# Mutations in a nanobody designed against an Hpt domain-containing protein

An arginine near the end of a helix marks this site on the target, an Hpt domain-containing protein from Coprobacillaceae, offering both a charged tip and a long aliphatic stem. Nearby lie a short polar loop and a hydrophobic patch edged with charged residues. All structures and binding outcomes here are computed predictions, with no affinity measurements behind them.

Target sequence: MNLKEAYQQFGGDYQGVMTRLQNEEMITRLAKKFIDDESYQSLKENLEKNNIDEAFRFVHTLKGICSNFGFNDLYESSCLLTEELRNRQTEHVEEYFKKITNDYEKVIQALKQLD

Starting nanobody sequence: QVQLQESGGGLVQAGGSLRLSCAASGRINDDGQMGWFRQAPGKEREFVAAILSINGKKNYADSVKGRFTISRDNAKNTVYLQMNSLKPEDTAVYYCAAIELNPRLRLEDYWGQGTQVTVSS

Numbering is sequential along each chain and follows no antibody scheme, and residues belong to the nanobody unless labelled as the target's. In the starting model, the binding loop CDR1 meets target Leu21, Met26, Arg29, Leu30 and Lys33, while CDR2 lies against the stretch from target Gln22 to Arg29. CDR3 covers the hydrophobic patch and the arginine, target Arg20. Each design is made from, and compared with, the best so far, called the working design.

(1) With leucine in place of Ile99 in CDR3, the design ranks worse. Isoleucine rests against target Arg20 and Leu21, whereas leucine keeps only Leu21. The side chains are isomers, so shape is the likely cause, with branching next to the backbone perhaps fitting better here. Ile99 stays.

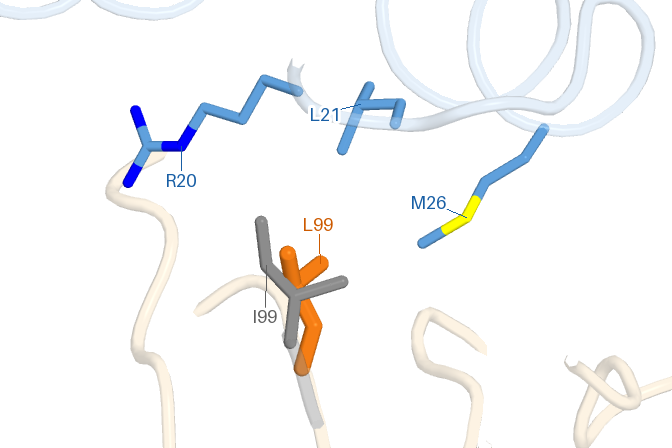
Leucine (orange, new) in place of Ile99 (gray, old), with target Arg20, Leu21 and Met26 in blue. Each close-up shows one of several predicted models, with close polar atoms joined by dashes; the text follows the consensus of the predictions, so the two can differ.

(2) Arginine in place of Leu105 and threonine in place of Arg106, both in CDR3, are together expected to reduce affinity. Leu105 nestles among target Lys33, Phe34, Asp37 and Ile65, of which arginine retains only Ile65. Thr106 merely grazes target Gly64, where Arg106 sits closely. Although Leu107 gains target Phe69, a charge probably suits the largely nonpolar seat of Leu105 poorly. Neither mutation is kept.

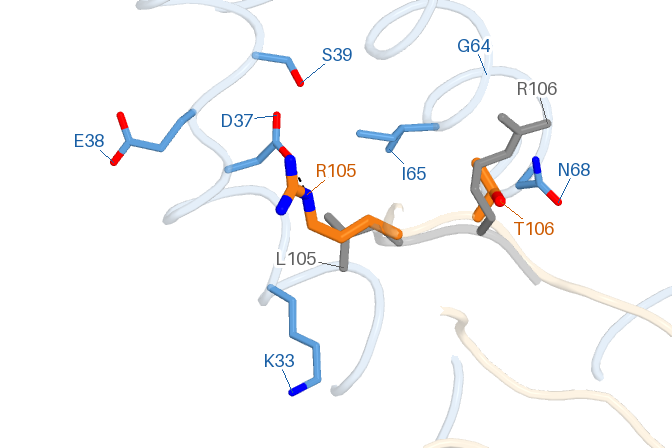
Arginine in place of Leu105 and threonine in place of Arg106, near target Lys33, Asp37, Gly64 and Ile65.

(3) A design with glycine in place of Leu52 in CDR2 and glutamine in place of Ile99 ranks far worse and is dropped. The original side chains cover target Asn23 and Met26, and target Arg20 and Leu21, respectively. The mutant cannot be placed reliably on the target, so lost hydrophobic packing is only a plausible explanation.

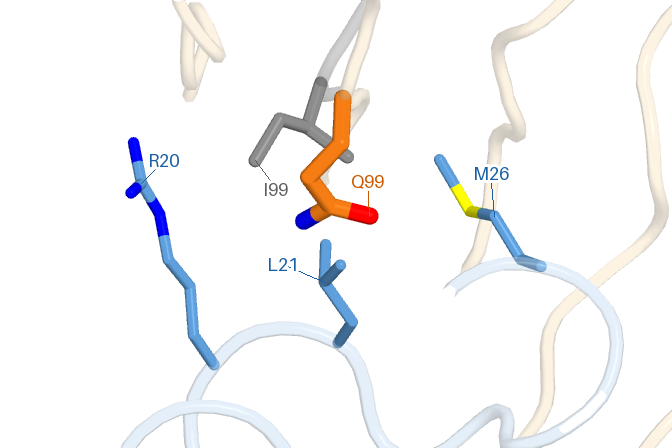
Glutamine in place of Ile99, with target Arg20, Leu21 and Met26.

(4) With arginine in place of Gln33 in CDR1 and asparagine in place of Ile54 in CDR2, the nanobody is predicted to bind more tightly. Position 33 still lies against target Met26, but its hydrogen bond moves from the backbone of target Leu21 to that of Arg20. Asn54 preserves the contact with target Arg29, and Asn59 gains a hydrogen bond to target Asn23. Arginine may suit the exposed carbonyls at a helix end, though neither mutation can be credited alone. This becomes the working design.

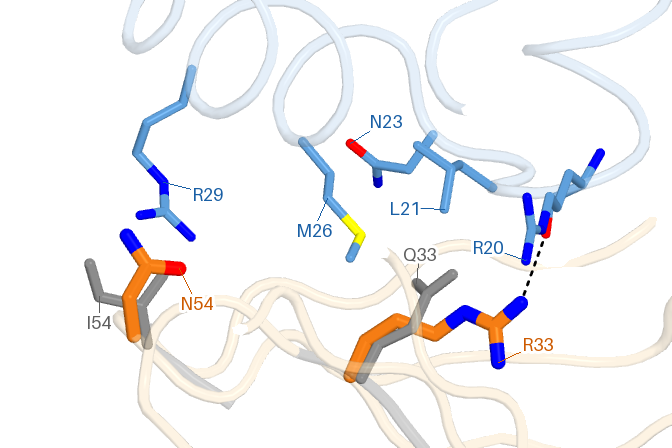
Arginine in place of Gln33 and asparagine in place of Ile54, with target Arg20, Leu21, Met26 and Arg29.

(5) Valine in place of Leu52 leaves the ranking about level. Both side chains touch target Asn23 and Met26. Asn54 gains a hydrogen bond to target Arg29 while Asn59 loses its bond to the backbone of target Gln22, changes that may offset each other. Leu52 is retained.

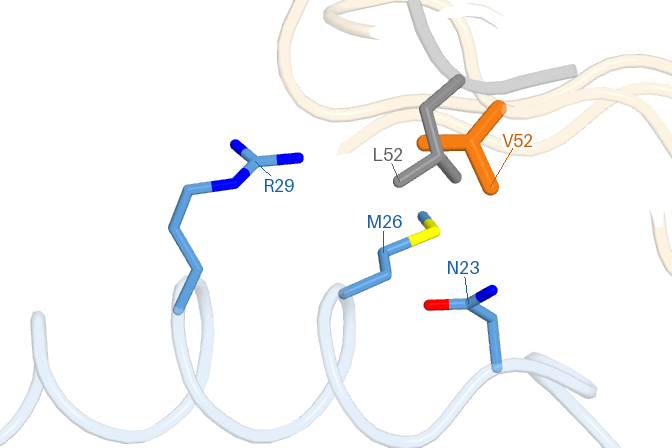
Valine in place of Leu52, beside target Asn23, Met26 and Arg29.

(6) Predicted binding hardly changes with leucine in place of Arg106. Leucine keeps the contact with target Gly64 and adds Ile65, and the Leu107 backbone gains a hydrogen bond to target Asn68. The added contacts bring no evident benefit, and Arg106 stays.

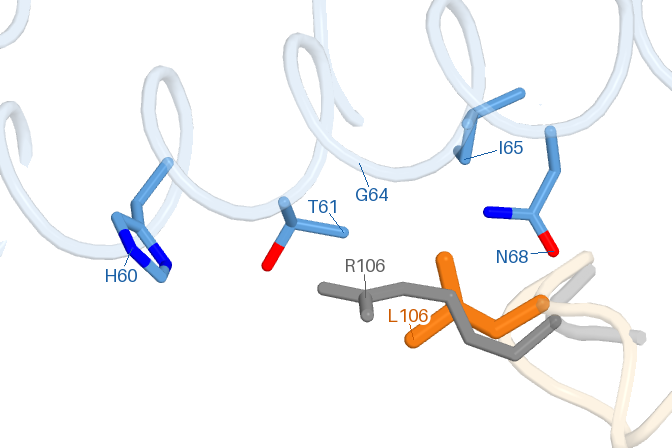
Leucine in place of Arg106, near target Gly64, Ile65 and Asn68.

(7) Phenylalanine in place of Lys57 in CDR2, with isoleucine in place of Leu101 in CDR3, is expected to reduce affinity sharply. Lys57 forms a salt bridge with target Glu25, whereas phenylalanine only brushes target Asn23. Ile101 holds target Leu30 and Phe69 but loses Lys33, and the Asp30 backbone loses its hydrogen bond to target Arg29. Either mutation could be responsible, and both are discarded.

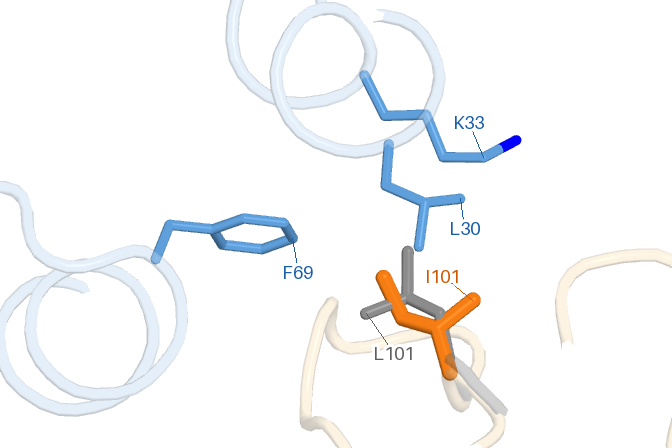
Isoleucine in place of Leu101, with target Leu30, Lys33 and Phe69.

(8) The design carrying proline in place of Asp31 in CDR1 and arginine in place of Asn55 in CDR2 ranks far worse. In the working design, Asp31 forms salt bridges with target Arg29 and Lys33 and touches Leu30, while Asn55 hydrogen-bonds to target Glu25. Proline may distort CDR1, but no dependable model of the mutant complex is available to show this. The working design stands.

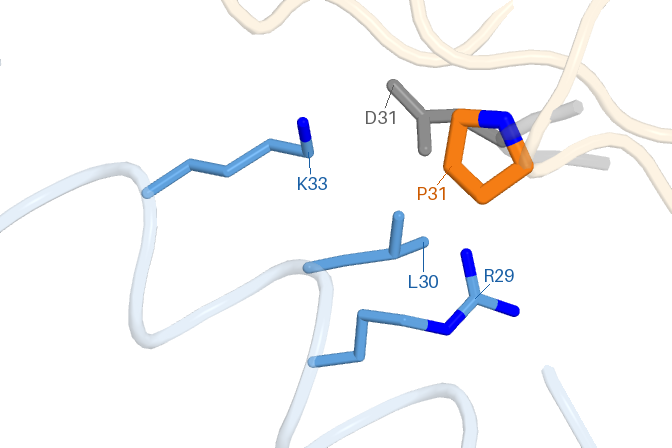
Proline in place of Asp31, with target Arg29, Leu30 and Lys33.

(9) With tyrosine in place of Gly32 in CDR1, the nanobody is predicted to bind much more weakly. Like glycine, tyrosine scarcely reaches target Met26. Its neighbour Asp31 loses target Leu30 and Lys33, and the Asp30 backbone releases target Arg29, although the Leu107 backbone gains a hydrogen bond to target Arg20. The loop probably needs the small size or flexibility of Gly32, which is kept.

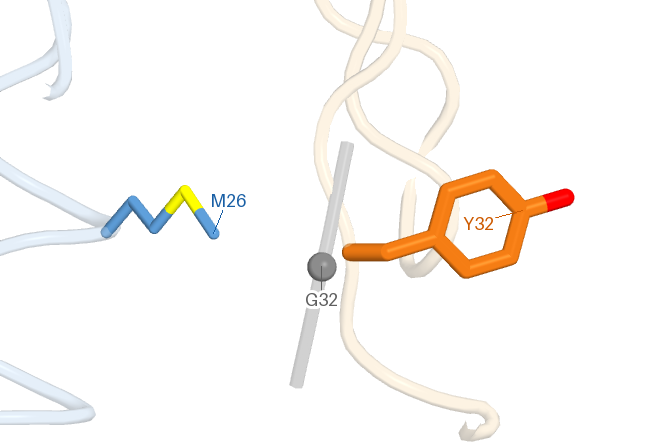
Tyrosine in place of Gly32, near target Met26.

(10) Asparagine in place of Asp31 ranks about the same. The salt bridges to target Arg29 and Lys33 give way to a hydrogen bond with Arg29, while contact with target Leu30 persists. A neutral polar group of similar size thus appears sufficient, though the working design keeps Asp31.

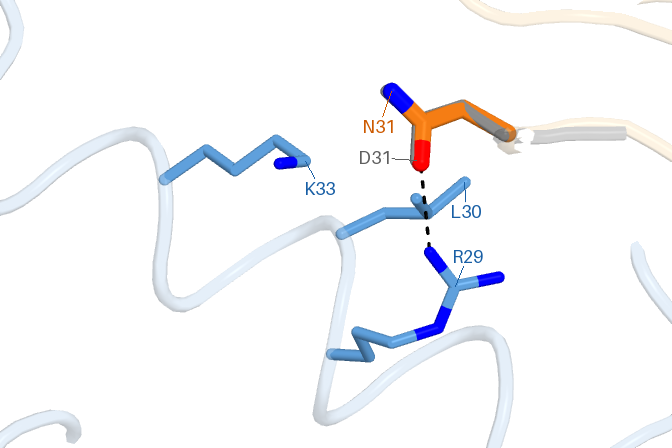
Asparagine in place of Asp31, with target Arg29, Leu30 and Lys33.

(11) A large drop in affinity is expected from valine in place of Arg33. Valine still touches target Met26, but its side chain cannot donate a hydrogen bond to the backbone of target Arg20. This isolated mutation suggests that length and a polar tip matter here. Arg33 stays.

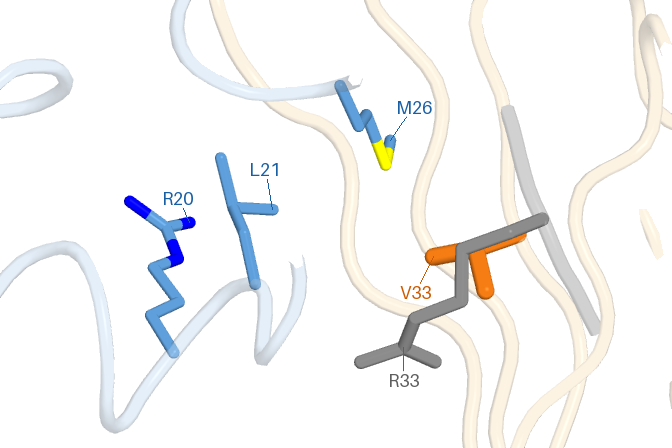
Valine in place of Arg33, with target Arg20, Leu21 and Met26.

(12) Asparagine in place of Lys57 is expected to enhance affinity. A hydrogen bond to target Glu25 replaces lysine's salt bridge and packing there. Leu52 now also reaches target Glu25, and the Leu107 backbone bonds to target Asn68. Exposed salt bridges often contribute little, and the shorter amide may let CDR2 settle closer. Asn57 joins the working design.

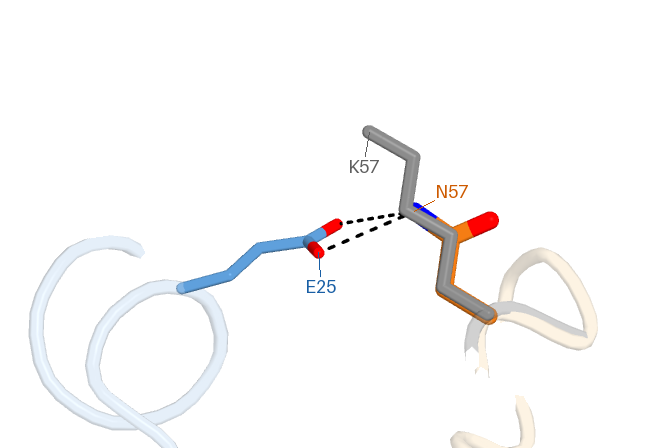
Asparagine in place of Lys57, beside target Glu25.

(13) With tryptophan in place of Arg33 and serine in place of Asn59 in CDR2, the design ranks far worse and is set aside. Tryptophan keeps target Met26 but bonds to the backbone of target Leu21 instead of Arg20. Serine holds target Asn23 and loses the Gln22 backbone. Framework Phe37, Ile99 and the Leu107 backbone also lose contacts with target Gln22, Arg20 and Asn68, respectively, suggesting a broader loosening.

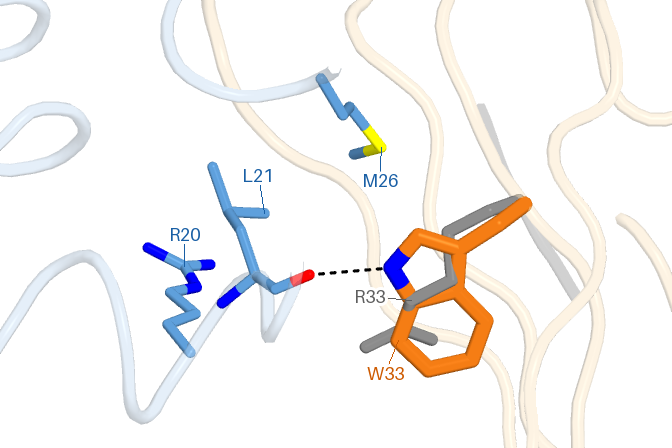
Tryptophan in place of Arg33, with target Arg20, Leu21 and Met26.

(14) Alanine in place of Ile99 and lysine in place of Leu107 give a design predicted to bind much more weakly. Both original CDR3 residues cover target Arg20 and Leu21, and Leu107 also meets target Asn68. The mutant's placement is uncertain, but a cavity and a positive charge beside target Arg20 are both plausible penalties. Neither mutation is carried forward.

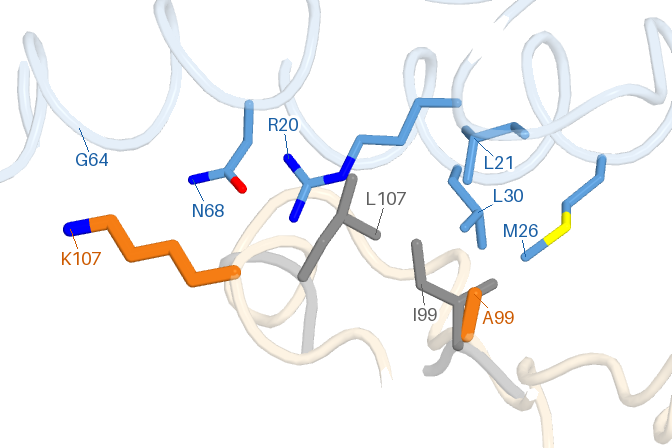
Alanine in place of Ile99 and lysine in place of Leu107, overlaid on the earlier design's pose, with target Arg20, Leu21 and Asn68.

(15) Glutamate in place of Leu52, combined with lysine in place of Asp109 in CDR3, ranks far worse. Glu52 trades packing against target Asn23, Glu25 and Met26 for a hydrogen bond to Asn23 and a salt bridge to Arg29, which Asp30 and Asn54 both release. Lys109 loses the salt bridge with target Arg20, and Arg33 shifts from that residue's backbone to target Leu21 and Gln22. Lost nonpolar cover and charge repulsion may both contribute, and the pair is rejected.

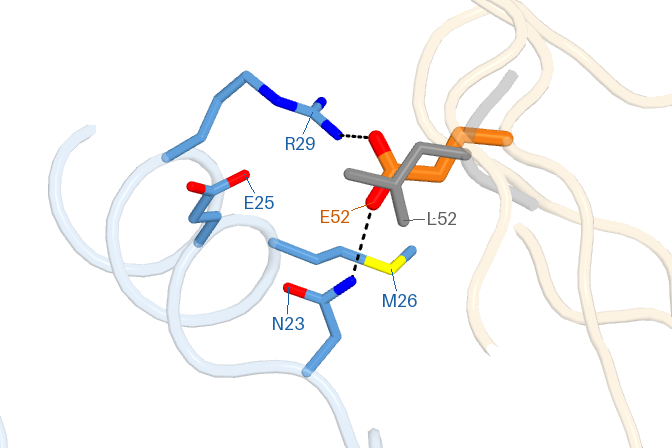
Glutamate in place of Leu52, with target Asn23, Glu25, Met26 and Arg29.

(16) Serine in place of Arg33 and isoleucine in place of Asn55 are expected to reduce affinity greatly. Ser33 touches target Met26 without bonding to the Arg20 backbone, and Ile55 gives up the hydrogen bond to target Glu25 for no lasting contact. Phe37, Leu52 and Asn54 lose packing too. The missing polar anchors probably explain the result, and neither mutation is kept.

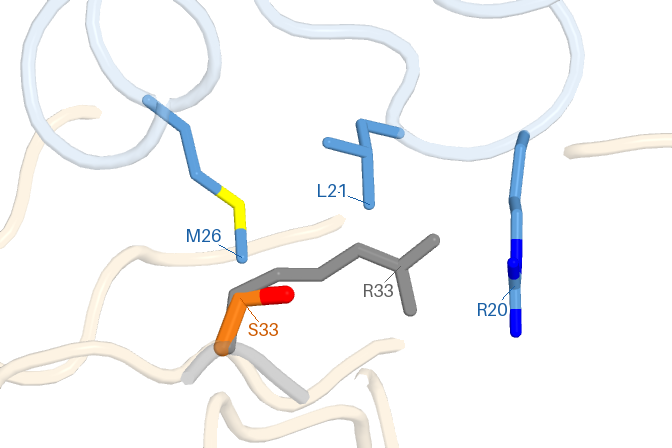
Serine in place of Arg33, with target Arg20, Leu21 and Met26.

(17) With histidine in place of Asn55 and phenylalanine in place of Leu105, the nanobody is predicted to bind more weakly. Histidine loses the hydrogen bond to target Glu25, while the ring at 105 exchanges target Asp37 for Phe69. Asn57 and Leu107 gain packing, but Asn54 slips from target Arg29. These mixed changes identify no single cause, and the working design is unchanged.

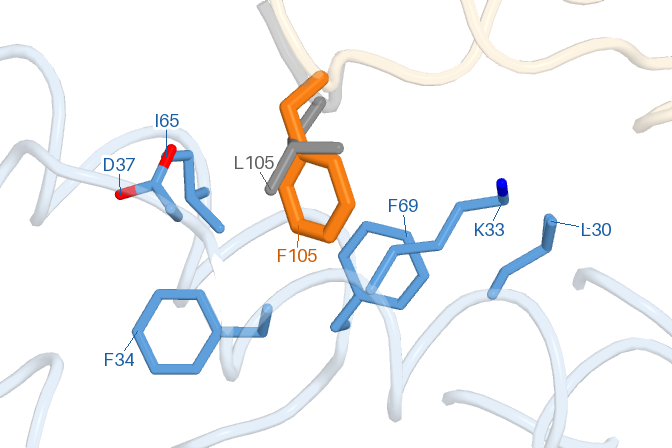
Phenylalanine in place of Leu105, among target Lys33, Phe34, Asp37, Ile65 and Phe69.

(18) The design with isoleucine in place of Leu101 and valine in place of Leu107 ranks far worse. Ile101 keeps target Leu30 but loses Lys33 and Phe69. Val107 loses target Leu21 and, along with Leu105, picks up target Phe69. Asp30 and Asn54 part from target Arg29, and Ile99 from target Arg20. Branching next to the backbone may fit poorly at one or both positions, and the leucines stay.

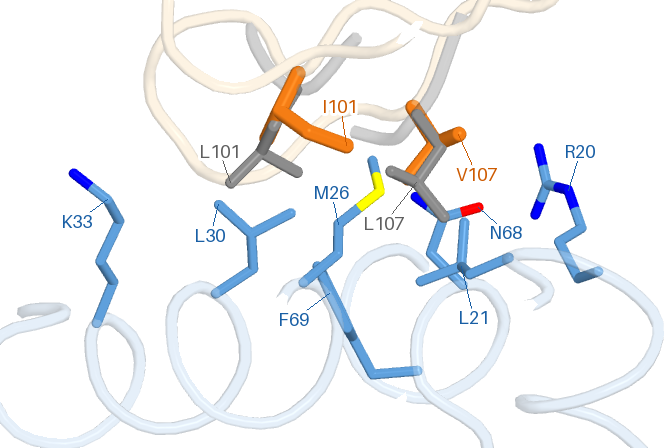
Isoleucine in place of Leu101 and valine in place of Leu107, with target Arg20, Leu21, Leu30, Lys33 and Phe69.

(19) Valine in place of Ile99 and glycine in place of Arg104, both in CDR3, give a design that ranks better. Val99 keeps target Leu21 and exchanges Arg20 for Met26, while position 104 only skims target Ile65 before and after. Arg33 adds a hydrogen bond to the backbone of target Leu21, and Leu107 loses its backbone bond to target Asn68. Valine preserves isoleucine's branching and glycine may relax the loop, but their contributions cannot be separated. Both are kept.

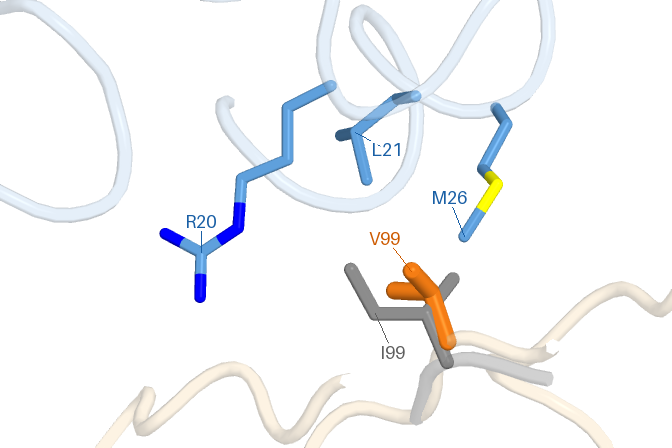
Valine in place of Ile99, with target Arg20, Leu21 and Met26.

Design 19 is the best overall, carrying Arg33, Asn54, Asn57, Val99 and Gly104. It ranks far better than the starting nanobody, and its interface is modelled with confidence.

Final sequence: QVQLQESGGGLVQAGGSLRLSCAASGRINDDGRMGWFRQAPGKEREFVAAILSNNGNKNYADSVKGRFTISRDNAKNTVYLQMNSLKPEDTAVYYCAAVELNPGLRLEDYWGQGTQVTVSS

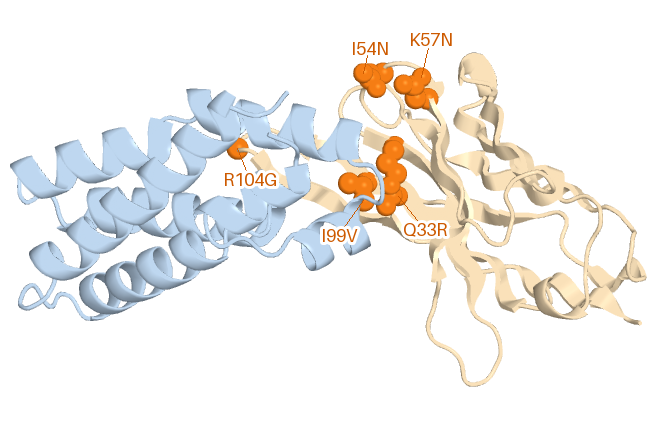
The whole final complex, with the target pale blue, the nanobody pale orange and side chains that differ from the start as orange spheres.

Against this target, the predictions favor a long hydrogen-bond donor at position 33, where arginine lies across target Met26 and reaches the backbone of Arg20 and Leu21. Beside it they favor glycine at 32 and aspartate or asparagine at 31, facing target Arg29. In CDR2, the preferred pattern is leucine or valine at 52, with asparagines at 55, 57 and 59 bonding to target Glu25, Gln22 and Asn23.

In CDR3, the predictions favor valine or isoleucine at 99, leucines at 101, 105 and 107 over the hydrophobic patch, and Asp109 opposite target Arg20. Position 106 accepts arginine or leucine. The preferences at 55, 59, 101, 105, 107 and 109 rest on paired mutations and are less certain, as is the value of Asn54, Val99 and Gly104.

The clearest changes to avoid, by these predictions, are bulk at 32, a short nonpolar residue at 33 and leucine at 99. Designs that put a charge at 52, 105 or 107, or reverse the charge facing target Arg20, also rank poorly.